Editing an antibody against a TfoX family protein

The target is a TfoX family protein from Neisseriales, possibly a single domain of it, and the binder is an antibody Fv. Every structure and binding effect here is computed; none comes from a measurement.

Target sequence: MSRDNGFKEYILNDVLVHLGNIRARAMFSGYGIYWHDAFVALIAEGELYAKANADLKVKYSALGCHPFSYAKSDGKITEMNYMSVDEASLEDPRMIKARFEEALDVALQAPKKPSRKINKKPKLK

Starting design: VH: EVQLVESGGGLVKPGGSLKLSCAASGFTISTKLMSWVRQSPEKRLEWVATIDSINGHIYYPDSVKGRFTISRDNAKNTLYLQMSSLRSDDTAIYYCTRGRLNLPLTDYWGQGTILTVSS VL: DIVVTQSPKFMSTSAGDRVSITCKARQDIDVYINWYQQKPGQSPKLLIYRATNRHTGVPDRFTGSGSGTDFTLTISSVQSEDVADYFCQQSNRFPFTFGAGTKLELK

Predicted starting complex, target first:
């Protein structure tokens, strides 16, 4: 995976410009996107992926979006709970805000008890 | 607009070597999973190599492992397939593809370049 | 390697007919089957991904179904432009593998 700095600048300065409290952090495979200090999205492989629970994965799969995936060492390919953001949403400030509100809701309502401080960065693996 | 243009195919004798190129435009190849897929004269499709994003994880099936090398030149936005120890059953059309892990052969295929391995 | 077995190898049909092509994986691959169409003289192009999702621009007459090991591509009303070879491909695990293909012809 590459660190696509030009795409990251497009996302931050054009797509997300109307959202306050956005931060981007370089990660091993791309960039993590924080909104209101919650990890809500990531940039990888030249695409933006927003956090999604199971219901949102069904919703966005029906709209032609796809999950972010990675390969395990044994060759198996595993989906993560992040769904690609469609081009129409990238071009419409109201749509992208709604998409990020859904992702924030998922991030803030995740009741996970992660292993304590296993890996602060990057969280994608 | 996304385009993938393969080149470098030709006629090679068994045991020979050849390097294929795939010039990409409309996107940056280092940000995408890139693959080579070949199609035999009998129309059978076979995946032969993948290189993922910048960390450079590379995958081959056993049929070509040790003989084929996928690589890229990010400055030229070009994907390569270096082939050696060629055999007659390597005769095929070779396609360059762009994708992602769950869909590695997906949204763009080049036109293909023909390799013929014959005495 | 996960072998995927595609049937039938050949299909001759009439315009307007409903046809089905099956792909059977040797082991459970969840929904990670993709379907490709290759018209004469062209490179393959994506029809269906993750078993059921139509790729952009693919007509509604193409439908994918199945999960686990048994998958089907259905063309609800065959058109003359659907004359092509069709391939399934699993993407659950490396190495990625293709079915042997199905040639669709019109009578």
């Amino acid at each position: 995976m590459s660190r696509d700095n030009g795409f990251k600048e497009y996302i931050l300065n054009d797509v997300l410009v109307h959202l306050g409290n956005i931060r981007a952090r370089a990660m091993f495979s791309g960039y993590g996107i924080y909104w209101h200090d919650a990890f809500v999205a990531l940039i990888a492989e030249g695409e933006l992926y927003a956090k999604a629970n199971a219901d949102l994965k069904v919703k966005y799969s029906a709209l032609g979006c796809h999950p972010f995936s990675y390969a395990k060492s044994d060759g198996k390919i595993t989906e993560m709970n992040y769904m690609s953001v469609d081009e129409a949403s990238l071009e419409d400030p109201r749509m992208i805000k709604a998409r990020f509100e859904e992702a924030l809701d998922v991030a803030l309502q995740a009741p996970k008890k992660p292993s304590r401080k296993i890996n602060k960065k990057p969280k994608l693996k | 607009e996304v385009q993938l243009v393969e080149s470098g195919g030709g006629l090679v004798k068994p045991g020979g070597s050849l390097k294929l190129s795939c010039a990409a435009s409309g996107f940056t190849i280092s940000t995408k999973l890139m693959s080579w897929v070949r199609q035999s004269p009998e129309k059978r499709l076979e995946w032969v190599a993948t290189i993922d994003s910048i960390n450079g994880h590379i995958y081959y099936p056993d049929s070509v492992k040790g003989r084929f090398t996928i690589s890229r030149d990010n400055a030229k936005n070009t994907l390569y397939l270096q082939m050696s120890s060629l055999r007659s059953d390597d005769t095929a059309i070779y396609y360059c593809t762009r994708g992602r892990l769950n869909l590695p052969l997906t949204d763009y295929w080049g036109q293909g370049t023909i390799l013929t391995v014959s005495s | 390697d996960i072998v995927v077995t595609q049937s039938p190898k050949f299909m001759s049909t009439s315009a307007g007919d409903r046809v089905s092509i099956t792909c059977k994986a040797r082991q459970d691959i969840d929904v990670y089957i993709n379907w490709y169409q290759q018209k004469p003289g062209q490179s393959p192009k994506l029809l269906i991904y993750r078993a059921t999702n139509r790729h952009t621009g693919v007509p509604d007459r193409f439908t994918g179904s199945g999960s686990g090991t048994d998958f089907t591509l259905t063309i609800s009303s065959v058109q003359s432009e659907d004359v092509a070879d069709y391939f399934c491909q699993q993407s659950n695990r490396f190495p990625f593998t293709f079915g042997a293909g199905t040639k669709l012809e019109l009578k």

The site spans strands bearing Glu47, Ser69 to Ala71, Gly75 to Ile77 and Glu79, and loops bearing Phe28, Ser29, Glu45, His66 and Asp74. Numbering runs sequentially along each chain. Residues marked heavy-chain or light-chain are the antibody's, and unmarked ones are the target's.

Would heavy-chain S30L with L33F be a step backward for this binder? Yes, predicted binding worsens greatly. Heavy-chain Ser30 in CDR-H1 only grazes Ser2, and heavy-chain Leu33 has no lasting target contact. The mutant cannot be placed reliably on the target. The added bulk may disturb the loop, but such sparse contacts do not explain the loss.

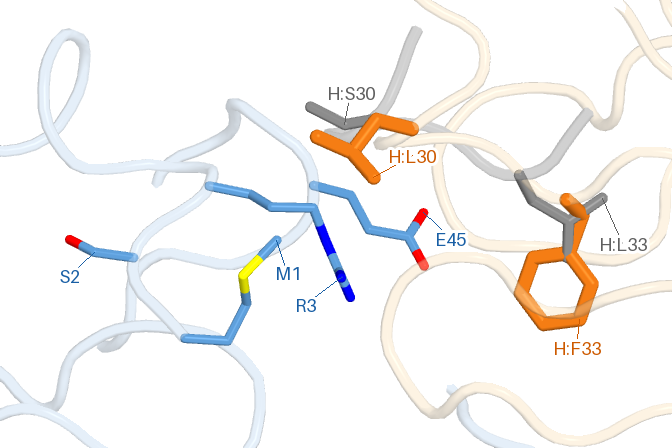
Heavy-chain S30L and L33F near Ser2, Arg3 and Glu45, with old side chains gray, new ones orange and target residues blue. Throughout, dashed lines are the polar contacts of just the one model drawn; the text counts only contacts that most of the models share.

How would heavy-chain L33N with S53L change engagement with the target? It is predicted to weaken it sharply, leaving no trustworthy binding mode. Heavy-chain Ser53 in CDR-H2 brushes Met1 and Glu45, where leucine may be too large. Both replacements of heavy-chain Leu33 accompany losses, so it may support the loops, though neither is tested alone.

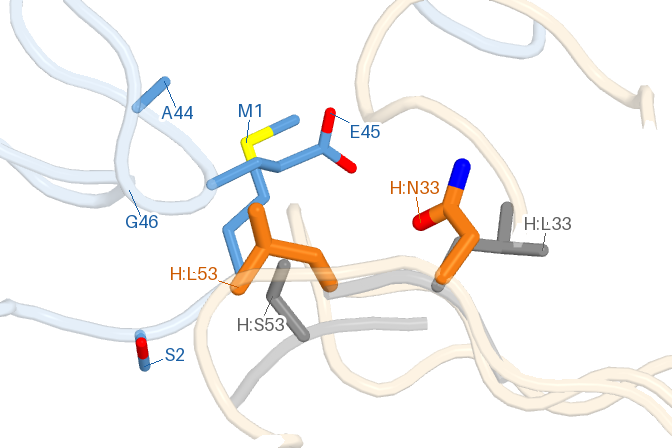
Heavy-chain S53L and L33N, laid onto the earlier pose, near Met1, Ser2 and Glu45.

Can heavy-chain K32N with R100I out-bind the best design so far? No, it is predicted to fall far short. Heavy-chain Lys32 forms a salt bridge with Glu47, while heavy-chain Arg100 in CDR-H3 hydrogen-bonds to His66 and rests against it. The mutant has no dependable pose. Removing both positive charges beside an acidic patch is a plausible cause.

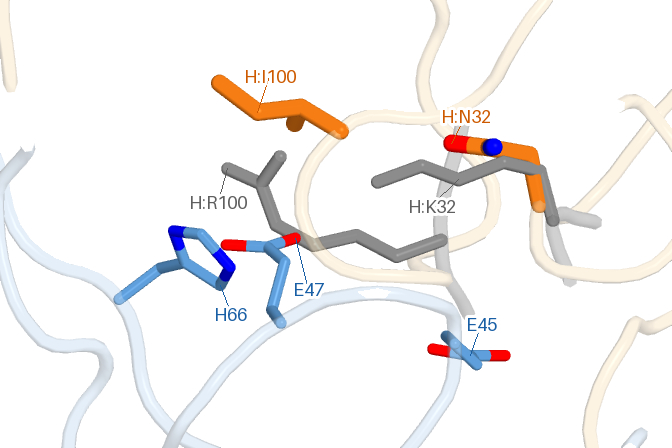
Heavy-chain R100I and K32N, laid onto the earlier pose, with Glu45, Glu47 and His66.

In which direction does heavy-chain R100K with light-chain Y49P push binding? Nowhere much; the prediction stays about level. The lysine still lies against His66, and trades arginine's hydrogen bond for a salt bridge with Glu47, so a long, positive side chain seems to suit this spot. The framework proline gives up light-chain Tyr49's faint touch on Gly64 and Cys65, and light-chain Arg93 gains contact with Gly75. The starting design stays in place.

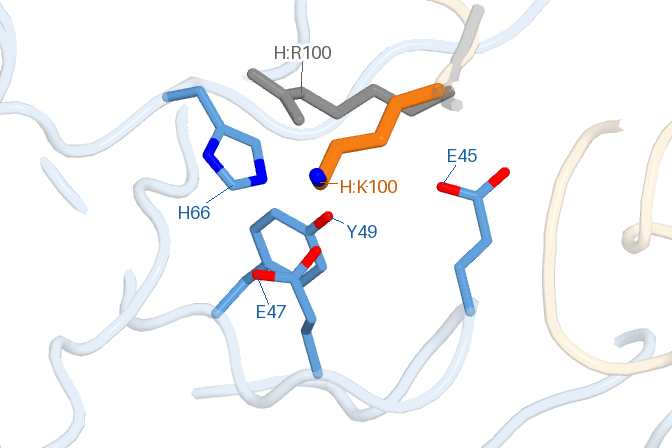
Heavy-chain R100K among Glu45, Glu47, Tyr49 and His66.

Where does heavy-chain R100K with light-chain N92G stand against the best design so far? Far behind in predicted binding, with no convincing pose. Light-chain Asn92 in CDR-L3 makes a backbone-to-backbone hydrogen bond with Ile77. Glycine can make that bond too, and the lysine has just appeared without net harm, so the contacts offer no clear explanation.

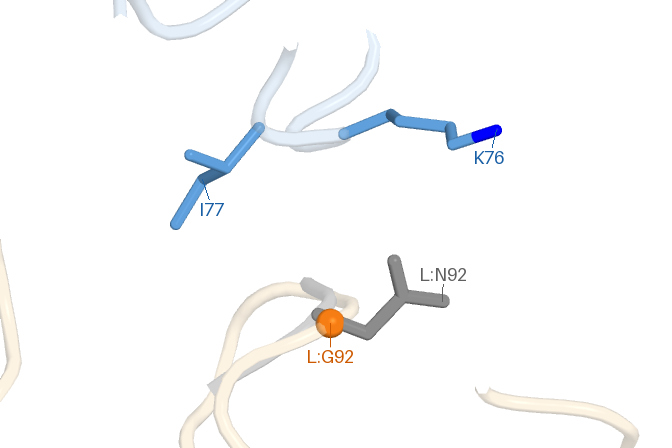
Light-chain N92G, laid onto the earlier pose, beside Lys76 and Ile77.

Is heavy-chain S53A with light-chain S91H worth synthesizing for tighter binding? Likely yes, since predicted binding improves. The alanine lightly touches Ser2, Ser29 and Glu45, where serine brushed Met1 and Glu45. In CDR-L3, the histidine grazes Ile77 just as serine did. These faint contacts do not account for the gain, and neither edit can claim it alone. Both are carried forward in the new best design so far.

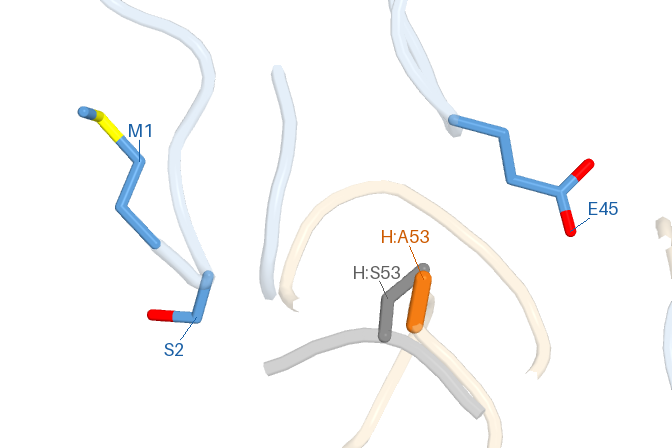
Heavy-chain S53A near Met1, Ser2 and Glu45.

Would light-chain I33F with N92G be a step backward? No, the prediction is a step forward. Light-chain position 33 in CDR-L1 makes no sustained target contact with either side chain. The glycine loses asparagine's packing against Lys76, present in the preceding design, but keeps the backbone bond to Ile77. Phenylalanine might reshape the support beneath the loops, though the contacts do not show why the pair helps. Because N92G also appears in a large loss, its effect probably depends on the accompanying edits. This mutant becomes the best design so far, keeping both edits.

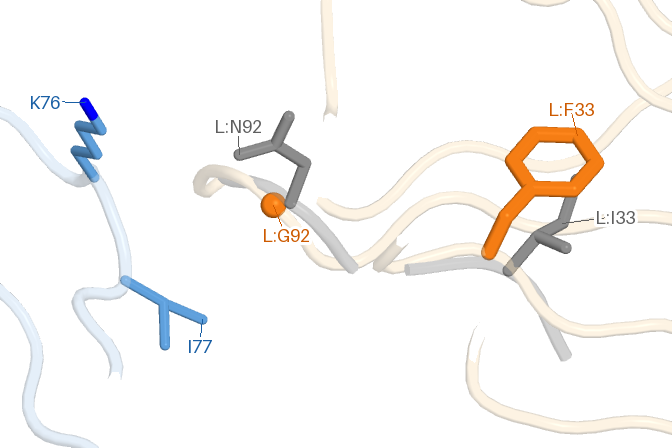
Light-chain N92G and I33F, with Lys76 and Ile77.

How would heavy-chain L101A with light-chain R50H change engagement? It is expected to weaken it greatly, and no reliable pose emerges. Heavy-chain Leu101 in CDR-H3 nestles against Ser69, Tyr70, Ala71 and Ile77, with its backbone hydrogen-bonded to Glu45. Light-chain Arg50 in CDR-L2 forms a salt bridge with Glu79. Alanine would leave much of that largely nonpolar patch uncovered, and histidine, usually neutral, is a poor substitute for arginine's charge.

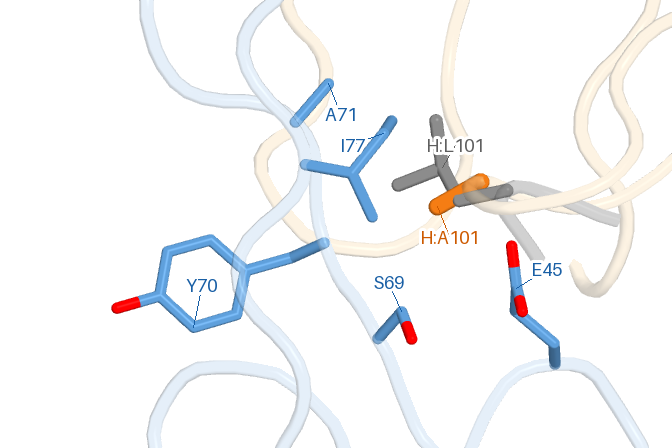
Heavy-chain L101A with Glu45, Ser69, Tyr70, Ala71 and Ile77.

Can heavy-chain L101V with light-chain R50I out-bind the best design so far? No, it falls far short in the prediction and finds no settled placement. Valine is hydrophobic, but it is shorter than leucine and branches nearer the backbone, so it may not reach across the patch. Isoleucine cannot form the salt bridge with Glu79. Either loss could matter.

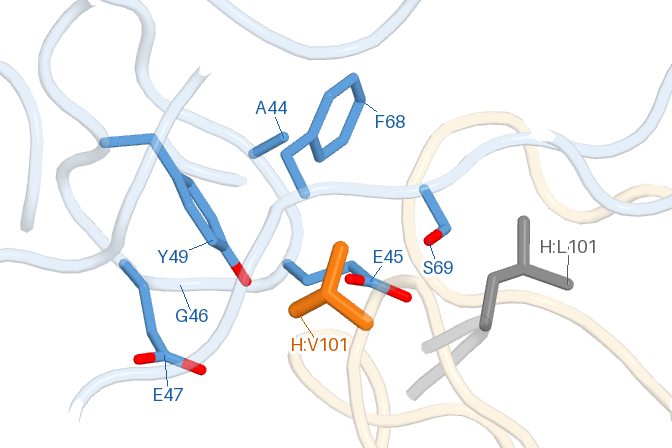
Heavy-chain L101V, laid onto the earlier pose, near Glu45, Phe68 and Ser69.

In which direction does heavy-chain L101V with light-chain F94S push binding? Steeply downward in the model, again without a credible pose. Light-chain Phe94 in CDR-L3 bonds backbone to backbone with Gly75 and leans on Ile77. Serine could keep the backbone bond, but both edits shrink side chains that cover Ile77, which probably costs hydrophobic packing.

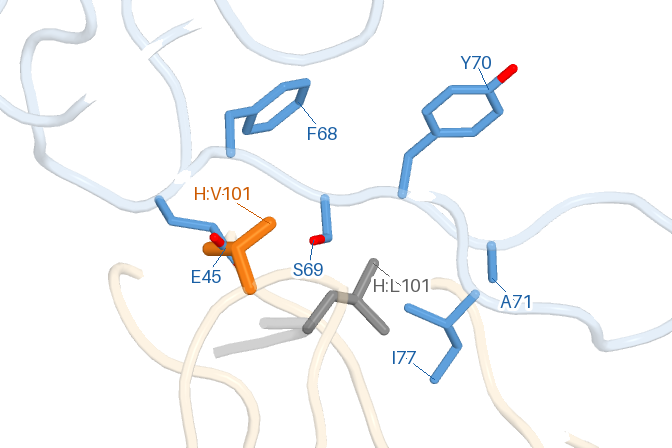
Heavy-chain L101V, laid onto the earlier pose, with Ser69, Tyr70, Ala71 and Ile77.

Where does heavy-chain A53K with L101F stand against the best design so far? Far behind in predicted binding, with its placement unresolved. Heavy-chain Ala53 now sits against Glu45, and its backbone hydrogen-bonds to Ser29. Lysine offers a complementary charge but may not fit, and a rigid phenylalanine may crowd the patch that leucine covers. Smaller and larger replacements of heavy-chain Leu101 all accompany losses, suggesting a need for its shape, although each comes with another edit.

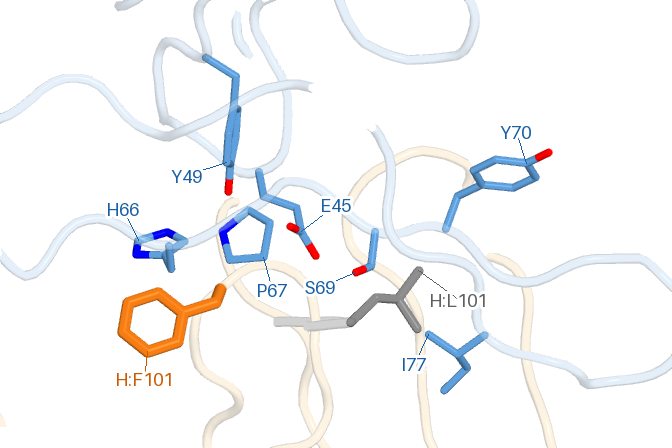
Heavy-chain L101F, laid onto the earlier pose, near Glu45, Ser69, Tyr70 and Ile77.

Is heavy-chain A53H with light-chain Y32R worth synthesizing for tighter binding? No, it is predicted to bind much worse. The histidine stays against Glu45, but the backbone bond to Ser29 goes. Light-chain Tyr32 in CDR-L1 hydrogen-bonds to Glu79, whereas the arginine, despite its charge, lies against Ile77 and bonds to its backbone. Heavy-chain Leu101 also loses Ala71, while heavy-chain Asn102 picks up His66. The new contacts apparently do not repay the lost ones.

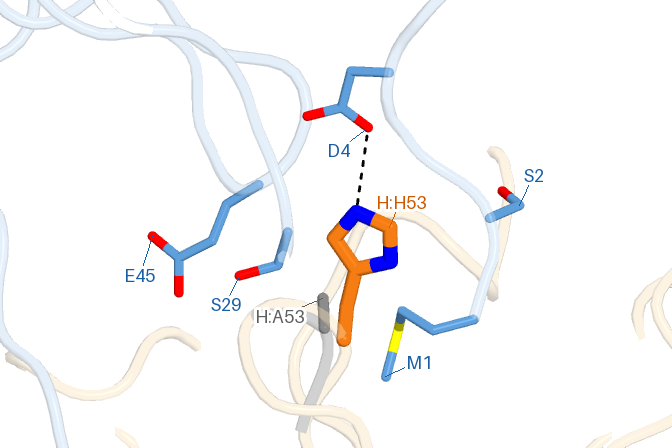
Heavy-chain A53H near Ser2, Ser29 and Glu45.

Would heavy-chain Y59L with N102S be a step backward? Yes, predicted binding drops a long way. In CDR-H2, leucine loses the tyrosine's glancing contact with Ala71. In CDR-H3, serine touches Pro67 as asparagine does, and adds a hydrogen bond to its backbone. These small changes do not explain so large a fall, and they show that an added hydrogen bond is no guarantee of a better design.

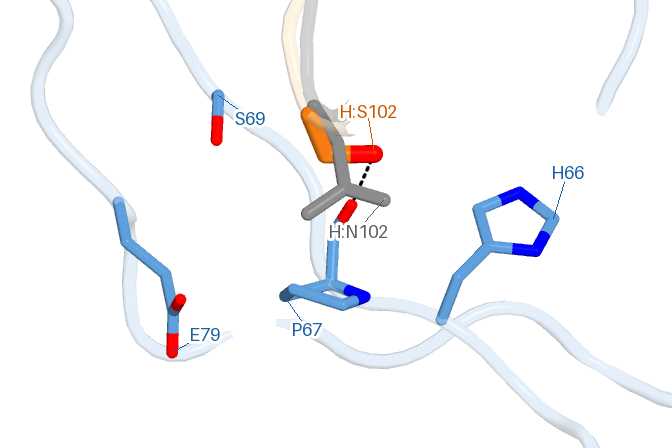
Heavy-chain N102S with His66, Pro67 and Ser69.

How would light-chain Y32M with R93I change engagement? It weakens predicted engagement greatly. Methionine settles against Ile77 and lacks tyrosine's hydrogen bond to Glu79. In CDR-L3, isoleucine keeps arginine's packing on Gly75 and Lys76, but loses the salt bridge with Asp74 and the hydrogen bond to that residue's backbone. The antibody shifts, and heavy-chain Leu101 and light-chain Phe96 both come away from Ile77. The lost polar contacts may help hold that hydrophobic cluster in register.

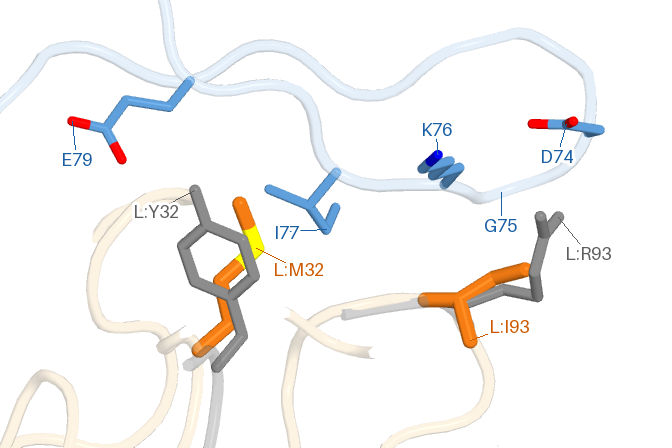
Light-chain R93I and Y32M with Asp74, Gly75, Lys76, Ile77 and Glu79.

The best design overall carries heavy-chain S53A and light-chain I33F, S91H and N92G. It is predicted to bind far better than the start, with moderate confidence in the modelled interface.

Final design: VH: EVQLVESGGGLVKPGGSLKLSCAASGFTISTKLMSWVRQSPEKRLEWVATIDAINGHIYYPDSVKGRFTISRDNAKNTLYLQMSSLRSDDTAIYYCTRGRLNLPLTDYWGQGTILTVSS VL: DIVVTQSPKFMSTSAGDRVSITCKARQDIDVYFNWYQQKPGQSPKLLIYRATNRHTGVPDRFTGSGSGTDFTLTISSVQSEDVADYFCQQHGRFPFTFGAGTKLELK

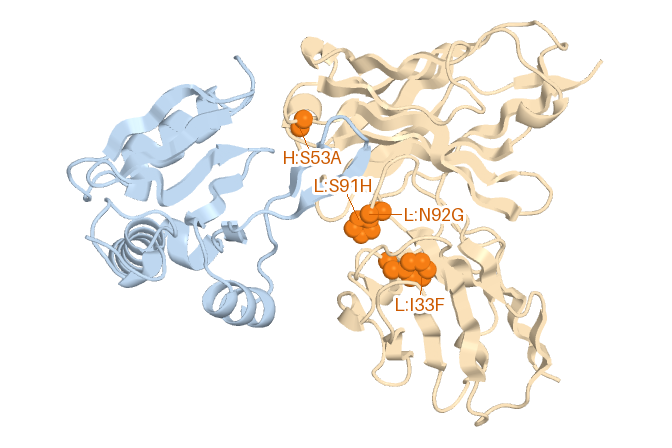
The whole final complex, with the target pale blue, the binder pale orange and side chains that differ from the start as orange spheres.

What does this target want from a binder? Since every mutant pairs edits, the lessons for single positions are inferences. The predictions favor a hydrophobic center, with heavy-chain Leu101 across Ser69 to Ala71 and joining light-chain Phe94 and Phe96 on Ile77. Around it they favor positive side chains facing acids: heavy-chain Lys32 with Glu47, light-chain Arg50 with Glu79, and light-chain Arg93 with Asp74. Light-chain Tyr32 adds a hydrogen bond to Glu79, and heavy-chain position 100 appears to suit a long, positive residue against His66.

The predictions also favor keeping the backbone bonds from light-chain positions 92 and 94 to Ile77 and Gly75, and a small residue at heavy-chain position 53, where it and heavy-chain Ile54 meet Ser29 and Glu45. They argue against bulk at that position, resizing the central leucine, or stripping the acids of their partners. Residues with little target contact call for care too, since edits there accompany both the predicted gains and some large losses.